Mutating a minibinder against a uracil DNA glycosylase superfamily protein

The target is a uracil DNA glycosylase superfamily protein from Morganellaceae.

Target sequence: MENVNFYPWIGSNYENSMFGIKILILGESHYAEHDDEPDSDWTKHVVKHNAQYNPNAFFTKITKAVLGLNSGAELSEEMRSNFWEHVAFYNYVQGIVGESGRVRPTNEMWDGAERPFLSVVESLKPDVVIVLGAMLGEWVPTLNNDVKVAYLYHPSSGYFNYEGAIPTIKKAMDAAKRKSNS

Starting binder: QYENMTKAERKARLRELAEEIKAKEREGASPADLVAIYREVVQLFGGPRFPHRAFKALDKLLAEP

Predicted structure:
Amino acid sequence: MENVNFYPWIGSNYENSMFGIKILILGESHYAEHDDEPDSDWTKHVVKHNAQYNPNAFFTKITKAVLGLNSGAELSEEMRSNFWEHVAFYNYVQGIVGESGRVRPTNEMWDGAERPFLSVVESLKPDVVIVLGAMLGEWVPTLNNDVKVAYLYHPSSGYFNYEGAIPTIKKAMDAAKRKSNS
Amino acid sequence: QYENMTKAERKARLRELAEEIKAKEREGASPADLVAIYREVVQLFGGPRFPHRAFKALDKLLAEP
């Protein structure tokens, strides 16, 4: 993957997922404290920690939305840990922005993100890309028609809700499945 | 209690956890079967902090023959 600083998380079953399609979940940015010493494995360790084994709200909401589970549904430890073996995850902005989400990516960081992202898409060949955030949606380039895109609000945003996210994801997944069957 | 462990004790425990992961993977363990082990790795080094260094150390041990 050319010019990628933080390699994507690639689930062991990404190519043969429980969904029957290849799903890339796209986040916006990386944040780290100075003494974390982030390197090319940063994203993979964030997913292992914050999504798979010691979950936070951001990853929990996305896991439930892709599985079609509403806000009140339980997400078992088994469902959560297994889910992340069936998807890929990548952050668009390929630099450490700061220590918290209050610091925003610079235009230079945004401008530099497109080429590595297109390299990731070419390598992973996703059927669906799930875009997490309205600002991210404004920056993500138009992809080949073979790639279906679900544009969501950021899970931490006040605009995010399962009633909107679940059907948006399902529409993209259904479109991808129809294409692969033709 | 993990907060009272010496560096040497934490390193030795991490090696034990790496061997347990290798053994479970040879047996065809699912991700759910490994949850408790990865949580202990976090407790050994991370506490409330993000455990990137702990996972780097673990990955190195997992790569050993």

Every structure and change in binding here comes from computation, not measurement.

Round 1 puts histidine in place of Arg39 in the binder's second helix. Put simply, the binder is predicted to stick far less tightly than the starting design, our reference. The arginine forms a salt bridge with target Glu77 and a hydrogen bond to the backbone of target Tyr53. Histidine is shorter and mostly neutral, so it probably cannot do both jobs, though the variant has no reliable pose to inspect.

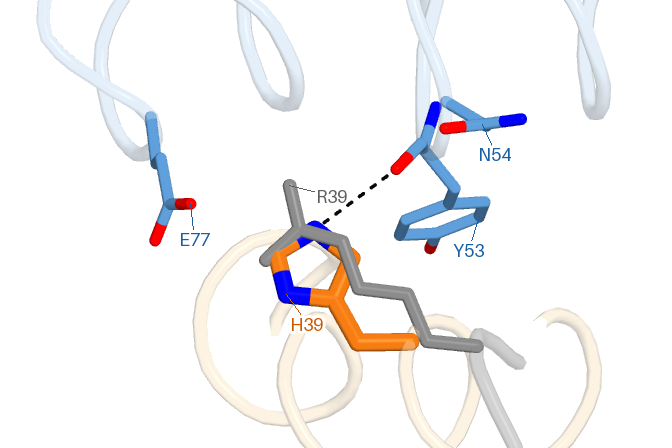
Histidine in place of binder Arg39 near target Tyr53 and Glu77, with the old side chain gray, the new one orange and target residues blue. Throughout, dashed lines are the polar contacts of just the one model drawn; the text follows the consensus of the predictions, so the two can differ.

Round 2 tries histidine in place of Phe50, in the loop between the binder's second and third helices. The verdict is reduced predicted binding. The phenylalanine rests against target Trp42, His45, Val46 and His49, a largely aromatic and greasy patch. A more polar ring plausibly suits it less, although the variant's placement is uncertain.

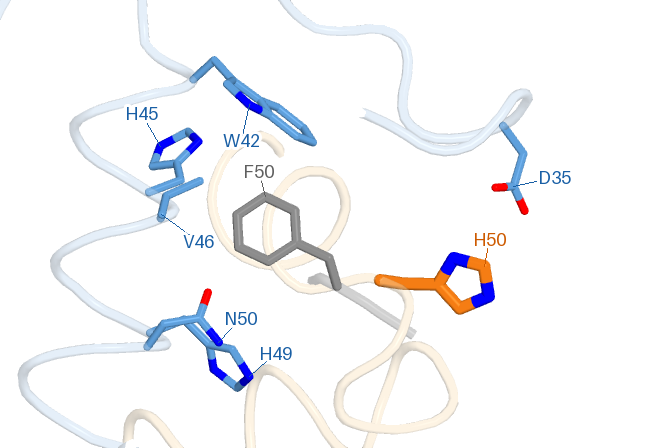
Histidine in place of binder Phe50, with target Trp42, His45, Val46 and His49.

Round 3 combines isoleucine in place of Arg39 with glutamine in place of Arg49. Against the reference, this is predicted to be a much poorer binder. No dependable pose emerges. The binder's loop residue Arg49 pairs with target Glu33, Asp35 and Asp36, so both mutations remove a positive charge facing acidic residues, and I can't apportion the loss.

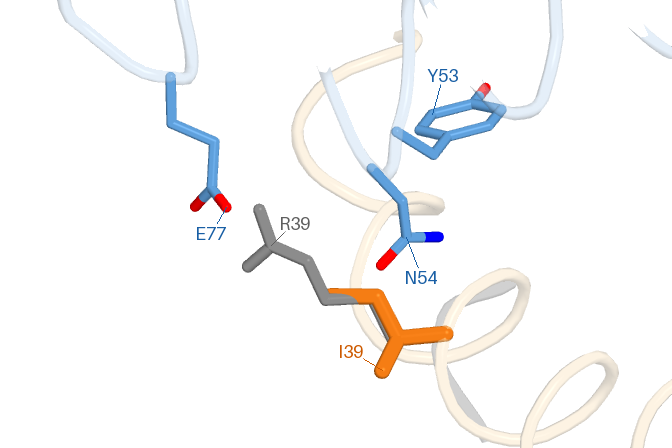
Isoleucine in place of binder Arg39, laid onto the earlier design's pose, near target Tyr53 and Glu77.

Round 4 uses leucine in place of Arg39, alone. In terms of binding, it presumably makes the design far inferior to the reference. The model cannot settle where it docks. Leucine offers neither a charge for target Glu77 nor a side-chain donor for the Tyr53 backbone, which suggests that nonpolar bulk is no substitute here.

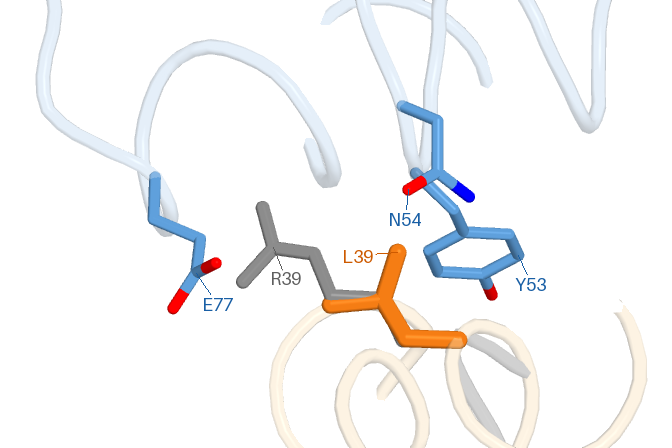
Leucine in place of binder Arg39, laid onto the earlier design's pose, near target Tyr53 and Glu77.

Round 5 puts methionine in place of Asp59 in the binder's third helix. Put simply, the expected grip is much weaker. The aspartate sits near the like charge of target Asp41, but it also hydrogen-bonds to target His45. Methionine removes the repulsion along with a good acceptor. With no trustworthy pose, I can only infer that the hydrogen bond matters more.

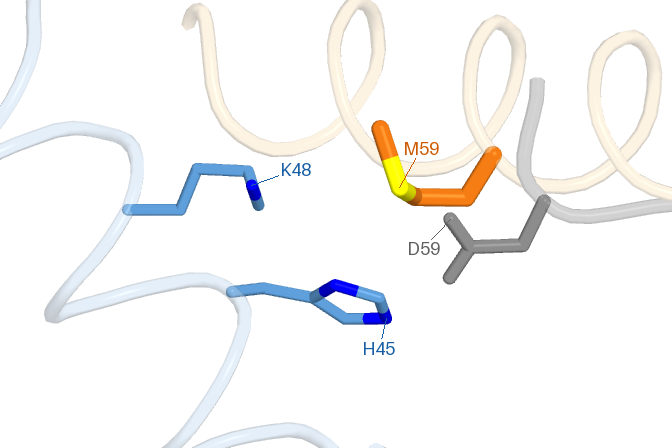
Methionine in place of binder Asp59, with target His45 and Lys48.

Round 6 pairs histidine in place of Pro48 with glutamate in place of Asp59. The verdict is improved predicted binding, and both mutations enter the reference. Binder loop position 48 has no consistent target contact before or after. Glu59 keeps the hydrogen bond to target His45 and the nearby like charge, while its longer chain also lies against that histidine. Binder Lys56 gains a salt bridge to target Asp41, and binder Arg49 loses one to Glu33. The added packing may help, but neither mutation is tested alone.

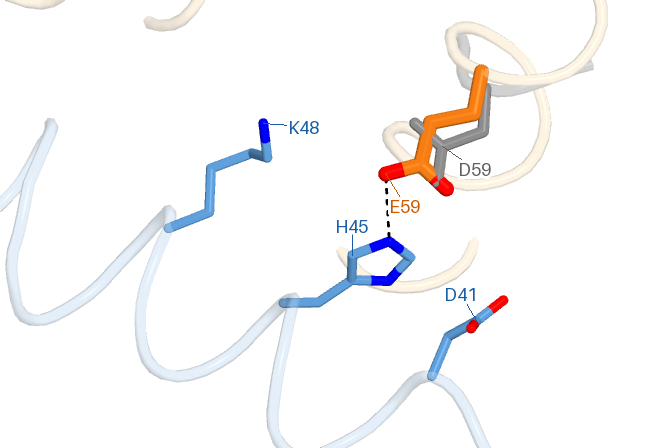
Glutamate in place of binder Asp59, with target Asp41, His45 and Lys48.

Round 7 tries phenylalanine in place of Pro51, early in the binder's third helix. Against the reference, the model predicts a better binder, so Phe51 is carried forward. Proline touches only target His49, whereas the new ring covers Trp42, His45 and Val46 too, taking those contacts over from binder Phe50. Binder His48 also begins to lean on target His49 and Asn54, hydrogen-bonding to the latter. The aromatic patch seems better served from position 51, perhaps with help from the neighboring loop.

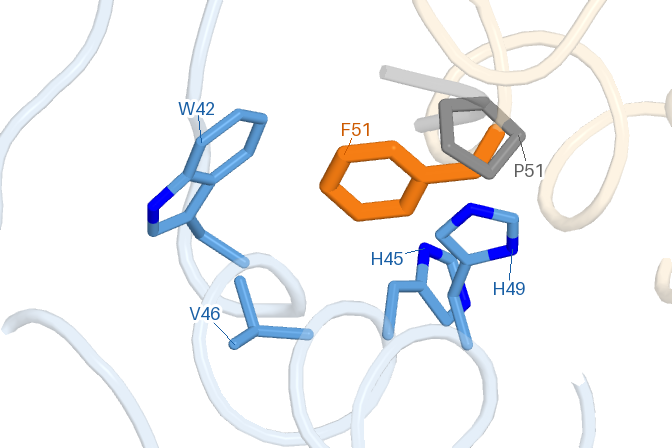
Phenylalanine in place of binder Pro51, with target Trp42, His45, Val46 and His49.

Round 8 uses histidine in place of Lys56 in the binder's third helix. For binding, the result is predicted to be far inferior to the reference. Lysine lies along target Asp39 and His45 and forms a salt bridge with the aspartate. Histidine only grazes them, and binder His48 loses its packing against target Asn54. This acidic spot apparently needs reach and positive charge.

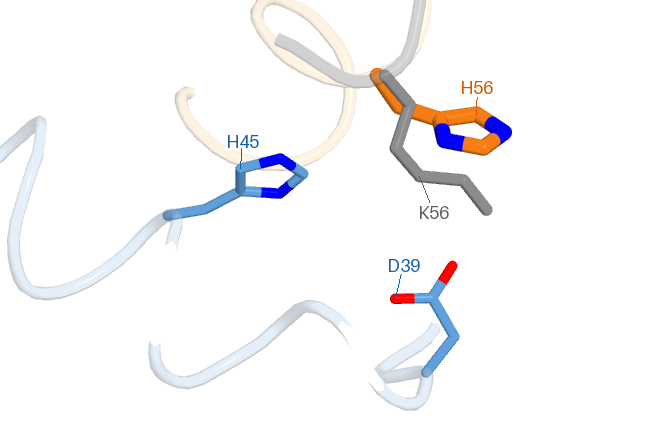
Histidine in place of binder Lys56, with target Asp39 and His45.

Round 9 combines histidine in place of Arg49 with phenylalanine in place of Glu59. Put simply, the modelled binder holds on far less tightly. It has no convincing docked position. One mutation gives up arginine's charge beside target Asp35 and Asp36, and the other removes an acceptor for target His45. Either could be responsible.

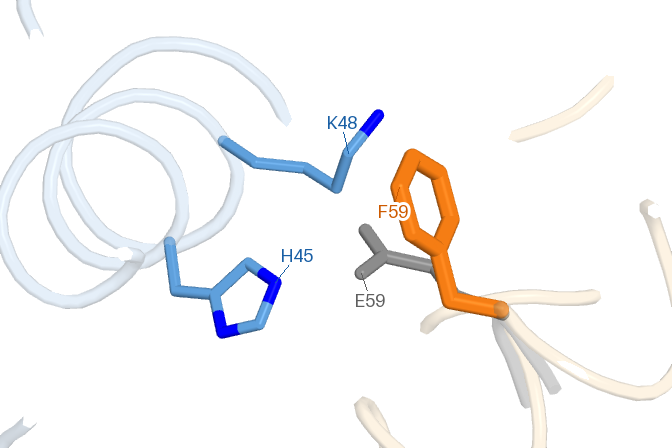
Phenylalanine in place of binder Glu59, laid onto the earlier design's pose, with target His45 and Lys48.

Round 10 brings methionine in place of Pro31 and histidine in place of Phe55. The verdict is sharply reduced predicted binding. In the binder's second helix, proline sits against target Ser81 and Glu85, while methionine trades Glu85 for Tyr53. In the third, phenylalanine covers target His45, Lys48 and His49, while histidine trades His49 for Tyr53. Binder Ala32 also loses its backbone hydrogen bond to target Ser81, and binder Val35 and Tyr38 lose packing against target Glu77 and Lys48, respectively. The second helix seems less well seated, though either mutation could cause that.

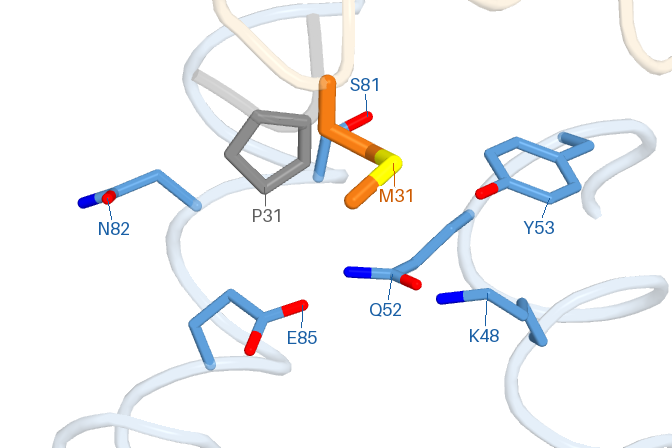
Methionine in place of binder Pro31, with target residues including Tyr53, Ser81 and Glu85.

Round 11 returns to histidine in place of Arg39, now alongside binder His48, Phe51 and Glu59. Against the reference, predicted binding is about unchanged, and the arginine stays. Histidine keeps the hydrogen bond to the target's Tyr53 backbone but gives up the Glu77 salt bridge. Given round 1, the improved interface elsewhere may be cushioning that loss.

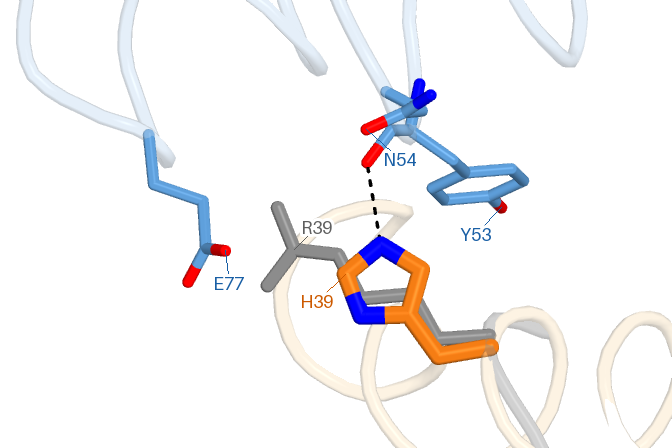
Histidine in place of binder Arg39, with target Tyr53, Asn54 and Glu77.

Round 12 tries tryptophan in place of Phe51. In terms of binding, it presumably leaves the design well below the reference. The larger ring still touches target Trp42, His45, Val46 and His49, so the explanation probably lies elsewhere. Binder Ala32 and His48 lose hydrogen bonds to target Ser81 and Asn54, respectively, and binder Val42 leaves target His49. I suspect the extra bulk nudges the binder out of position.

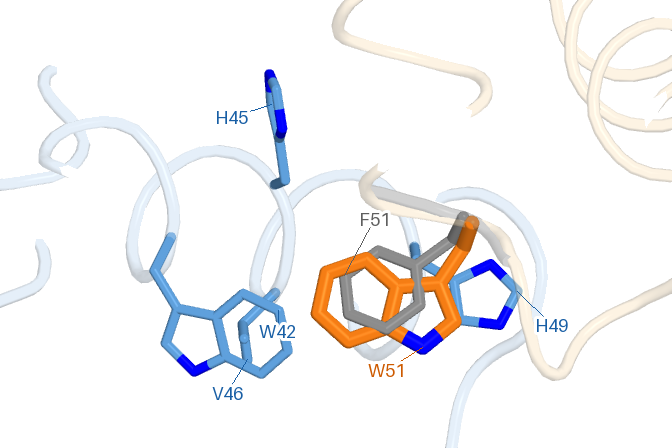
Tryptophan in place of binder Phe51, with target Trp42, His45, Val46 and His49.

Round 13 puts valine in place of Phe51. Put simply, the binder is expected to stick less tightly. Like the original proline, valine reaches only target His49, and a salt bridge regained between binder Lys56 and target Asp41 does not make up the difference. The site appears selective for size, with phenylalanine fitting best of the residues tried.

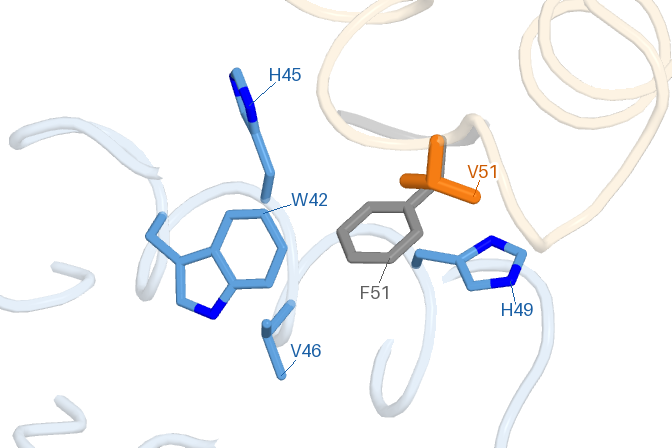
Valine in place of binder Phe51, with target Trp42, His45, Val46 and His49.

Round 14 pairs arginine in place of His48 with tyrosine in place of His52. The verdict is a large drop in predicted binding. Binder His52, in the third helix, hydrogen-bonds to target Asp39, His45 and the Glu37 backbone while nestling against Asp41, Trp42 and His45. Tyrosine would struggle to copy that geometry. However, binder His48's contacts with target His49 and Asn54 are also at stake, and the uncertain pose cannot separate the effects.

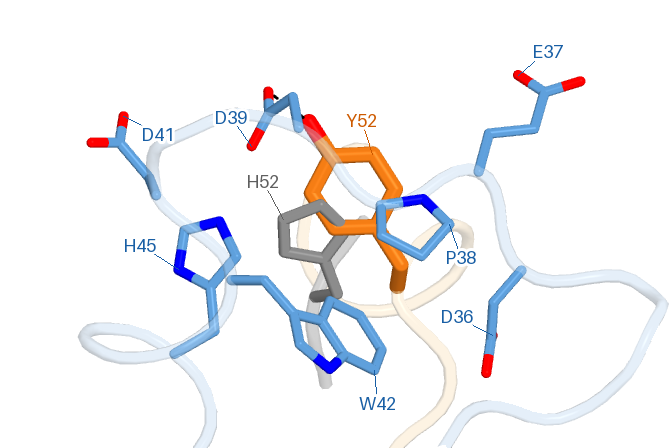
Tyrosine in place of binder His52, with target residues including Glu37, Asp39, Trp42 and His45.

Round 15 uses alanine in place of Val35 in the binder's second helix. Against the reference, this is predicted to be a better binder, and Ala35 is kept. Valine touches target Tyr53 and Glu77, while alanine touches only Tyr53, and binder Pro31 gains a backbone hydrogen bond to that tyrosine. The smaller side chain may let the helix settle more comfortably. That apparently outweighs losing binder His48's hydrogen bond to target Asn54 and binder Arg49's salt bridge to target Asp35.

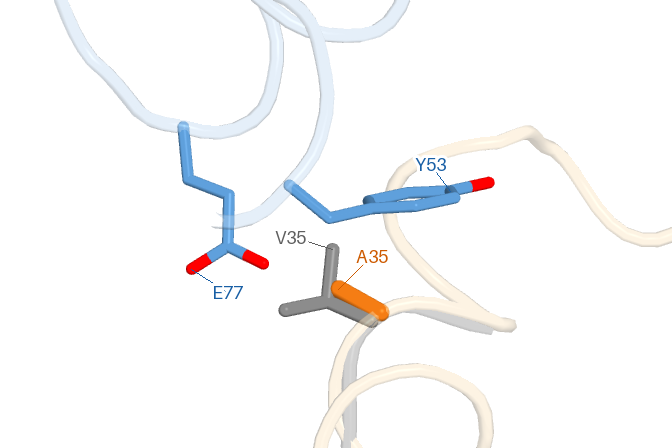
Alanine in place of binder Val35, with target Tyr53 and Glu77.

Round 16 revisits histidine in place of Arg39, with binder Ala35 now present. For binding, the computed result is inferior to the reference. Histidine keeps the backbone hydrogen bond to target Tyr53, adds packing there and avoids arginine's like-charge approach to target Arg80. But the Glu77 salt bridge goes, as does binder His48's hydrogen bond to target His49. With Ala35 not touching Glu77, the bridge may matter more than in round 11.

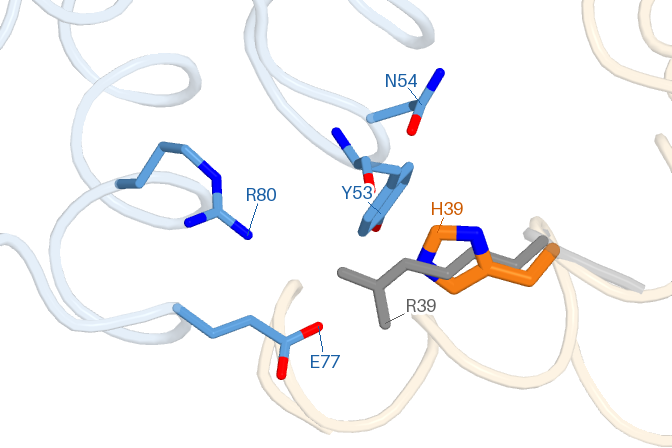
Histidine in place of binder Arg39, with target Tyr53, Asn54, Glu77 and Arg80.

Round 17 combines tryptophan in place of Phe55 with lysine in place of Glu59. Put simply, the predicted hold on the target is far weaker. No reliable pose is found. Tryptophan may crowd target His45, Lys48 and His49, while lysine, though opposite in charge to target Asp41, cannot accept a hydrogen bond from His45. Their separate effects remain unknown.

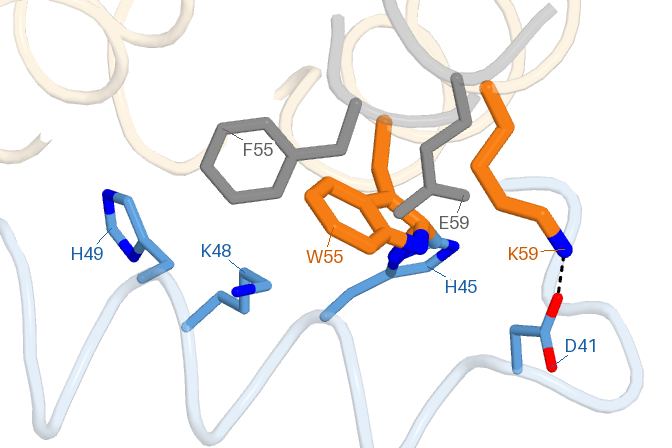
Tryptophan in place of binder Phe55 and lysine in place of Glu59, with target Asp41, His45, Lys48 and His49.

The best design overall comes from round 15 and carries Ala35, His48, Phe51 and Glu59. It is predicted to bind far better than the start, with a confidently modelled interface.

Final binder: QYENMTKAERKARLRELAEEIKAKEREGASPADLAAIYREVVQLFGGHRFFHRAFKALEKLLAEP

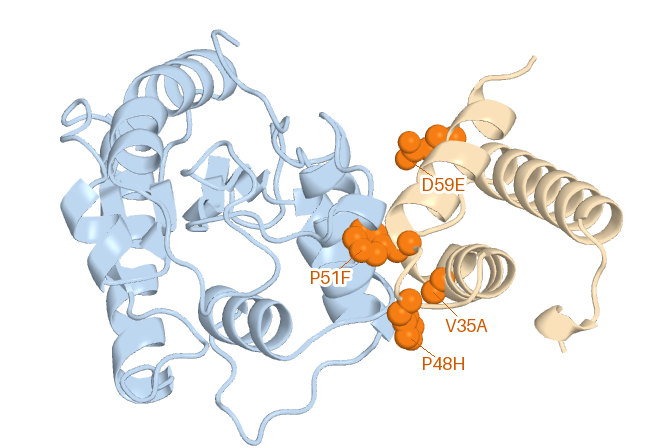
The whole final complex, with the target pale blue, the binder pale orange and side chains that differ from the start as orange spheres.

The predictions favor a binder that covers the target's Trp42, His45, Val46 and His49 patch with phenylalanine at position 51, flanked by binder His52 with its hydrogen bonds and Phe55 with its packing. Around that core they favor long, positive side chains: binder Arg39 for target Glu77 and the Tyr53 backbone, Lys56 for target Asp39 and Asp41, and probably Arg49 for target Glu33 and Asp36. Binder position 59 seems to need an acceptor for target His45, even with Asp41 nearby. Small residues suit the second helix, with binder Ala35 against target Tyr53, and Pro31 and Ala32 against target Ser81. Support for binder Pro31, His48, Arg49, His52 and Phe55, and for glutamate over aspartate at 59, rests on contacts and paired mutations, so it is less certain. The predictions argue against a much larger or smaller residue at 51, nonpolar replacements at 39 or 59, and histidine as a stand-in for lysine at 56 or arginine at 39, where it at best breaks even.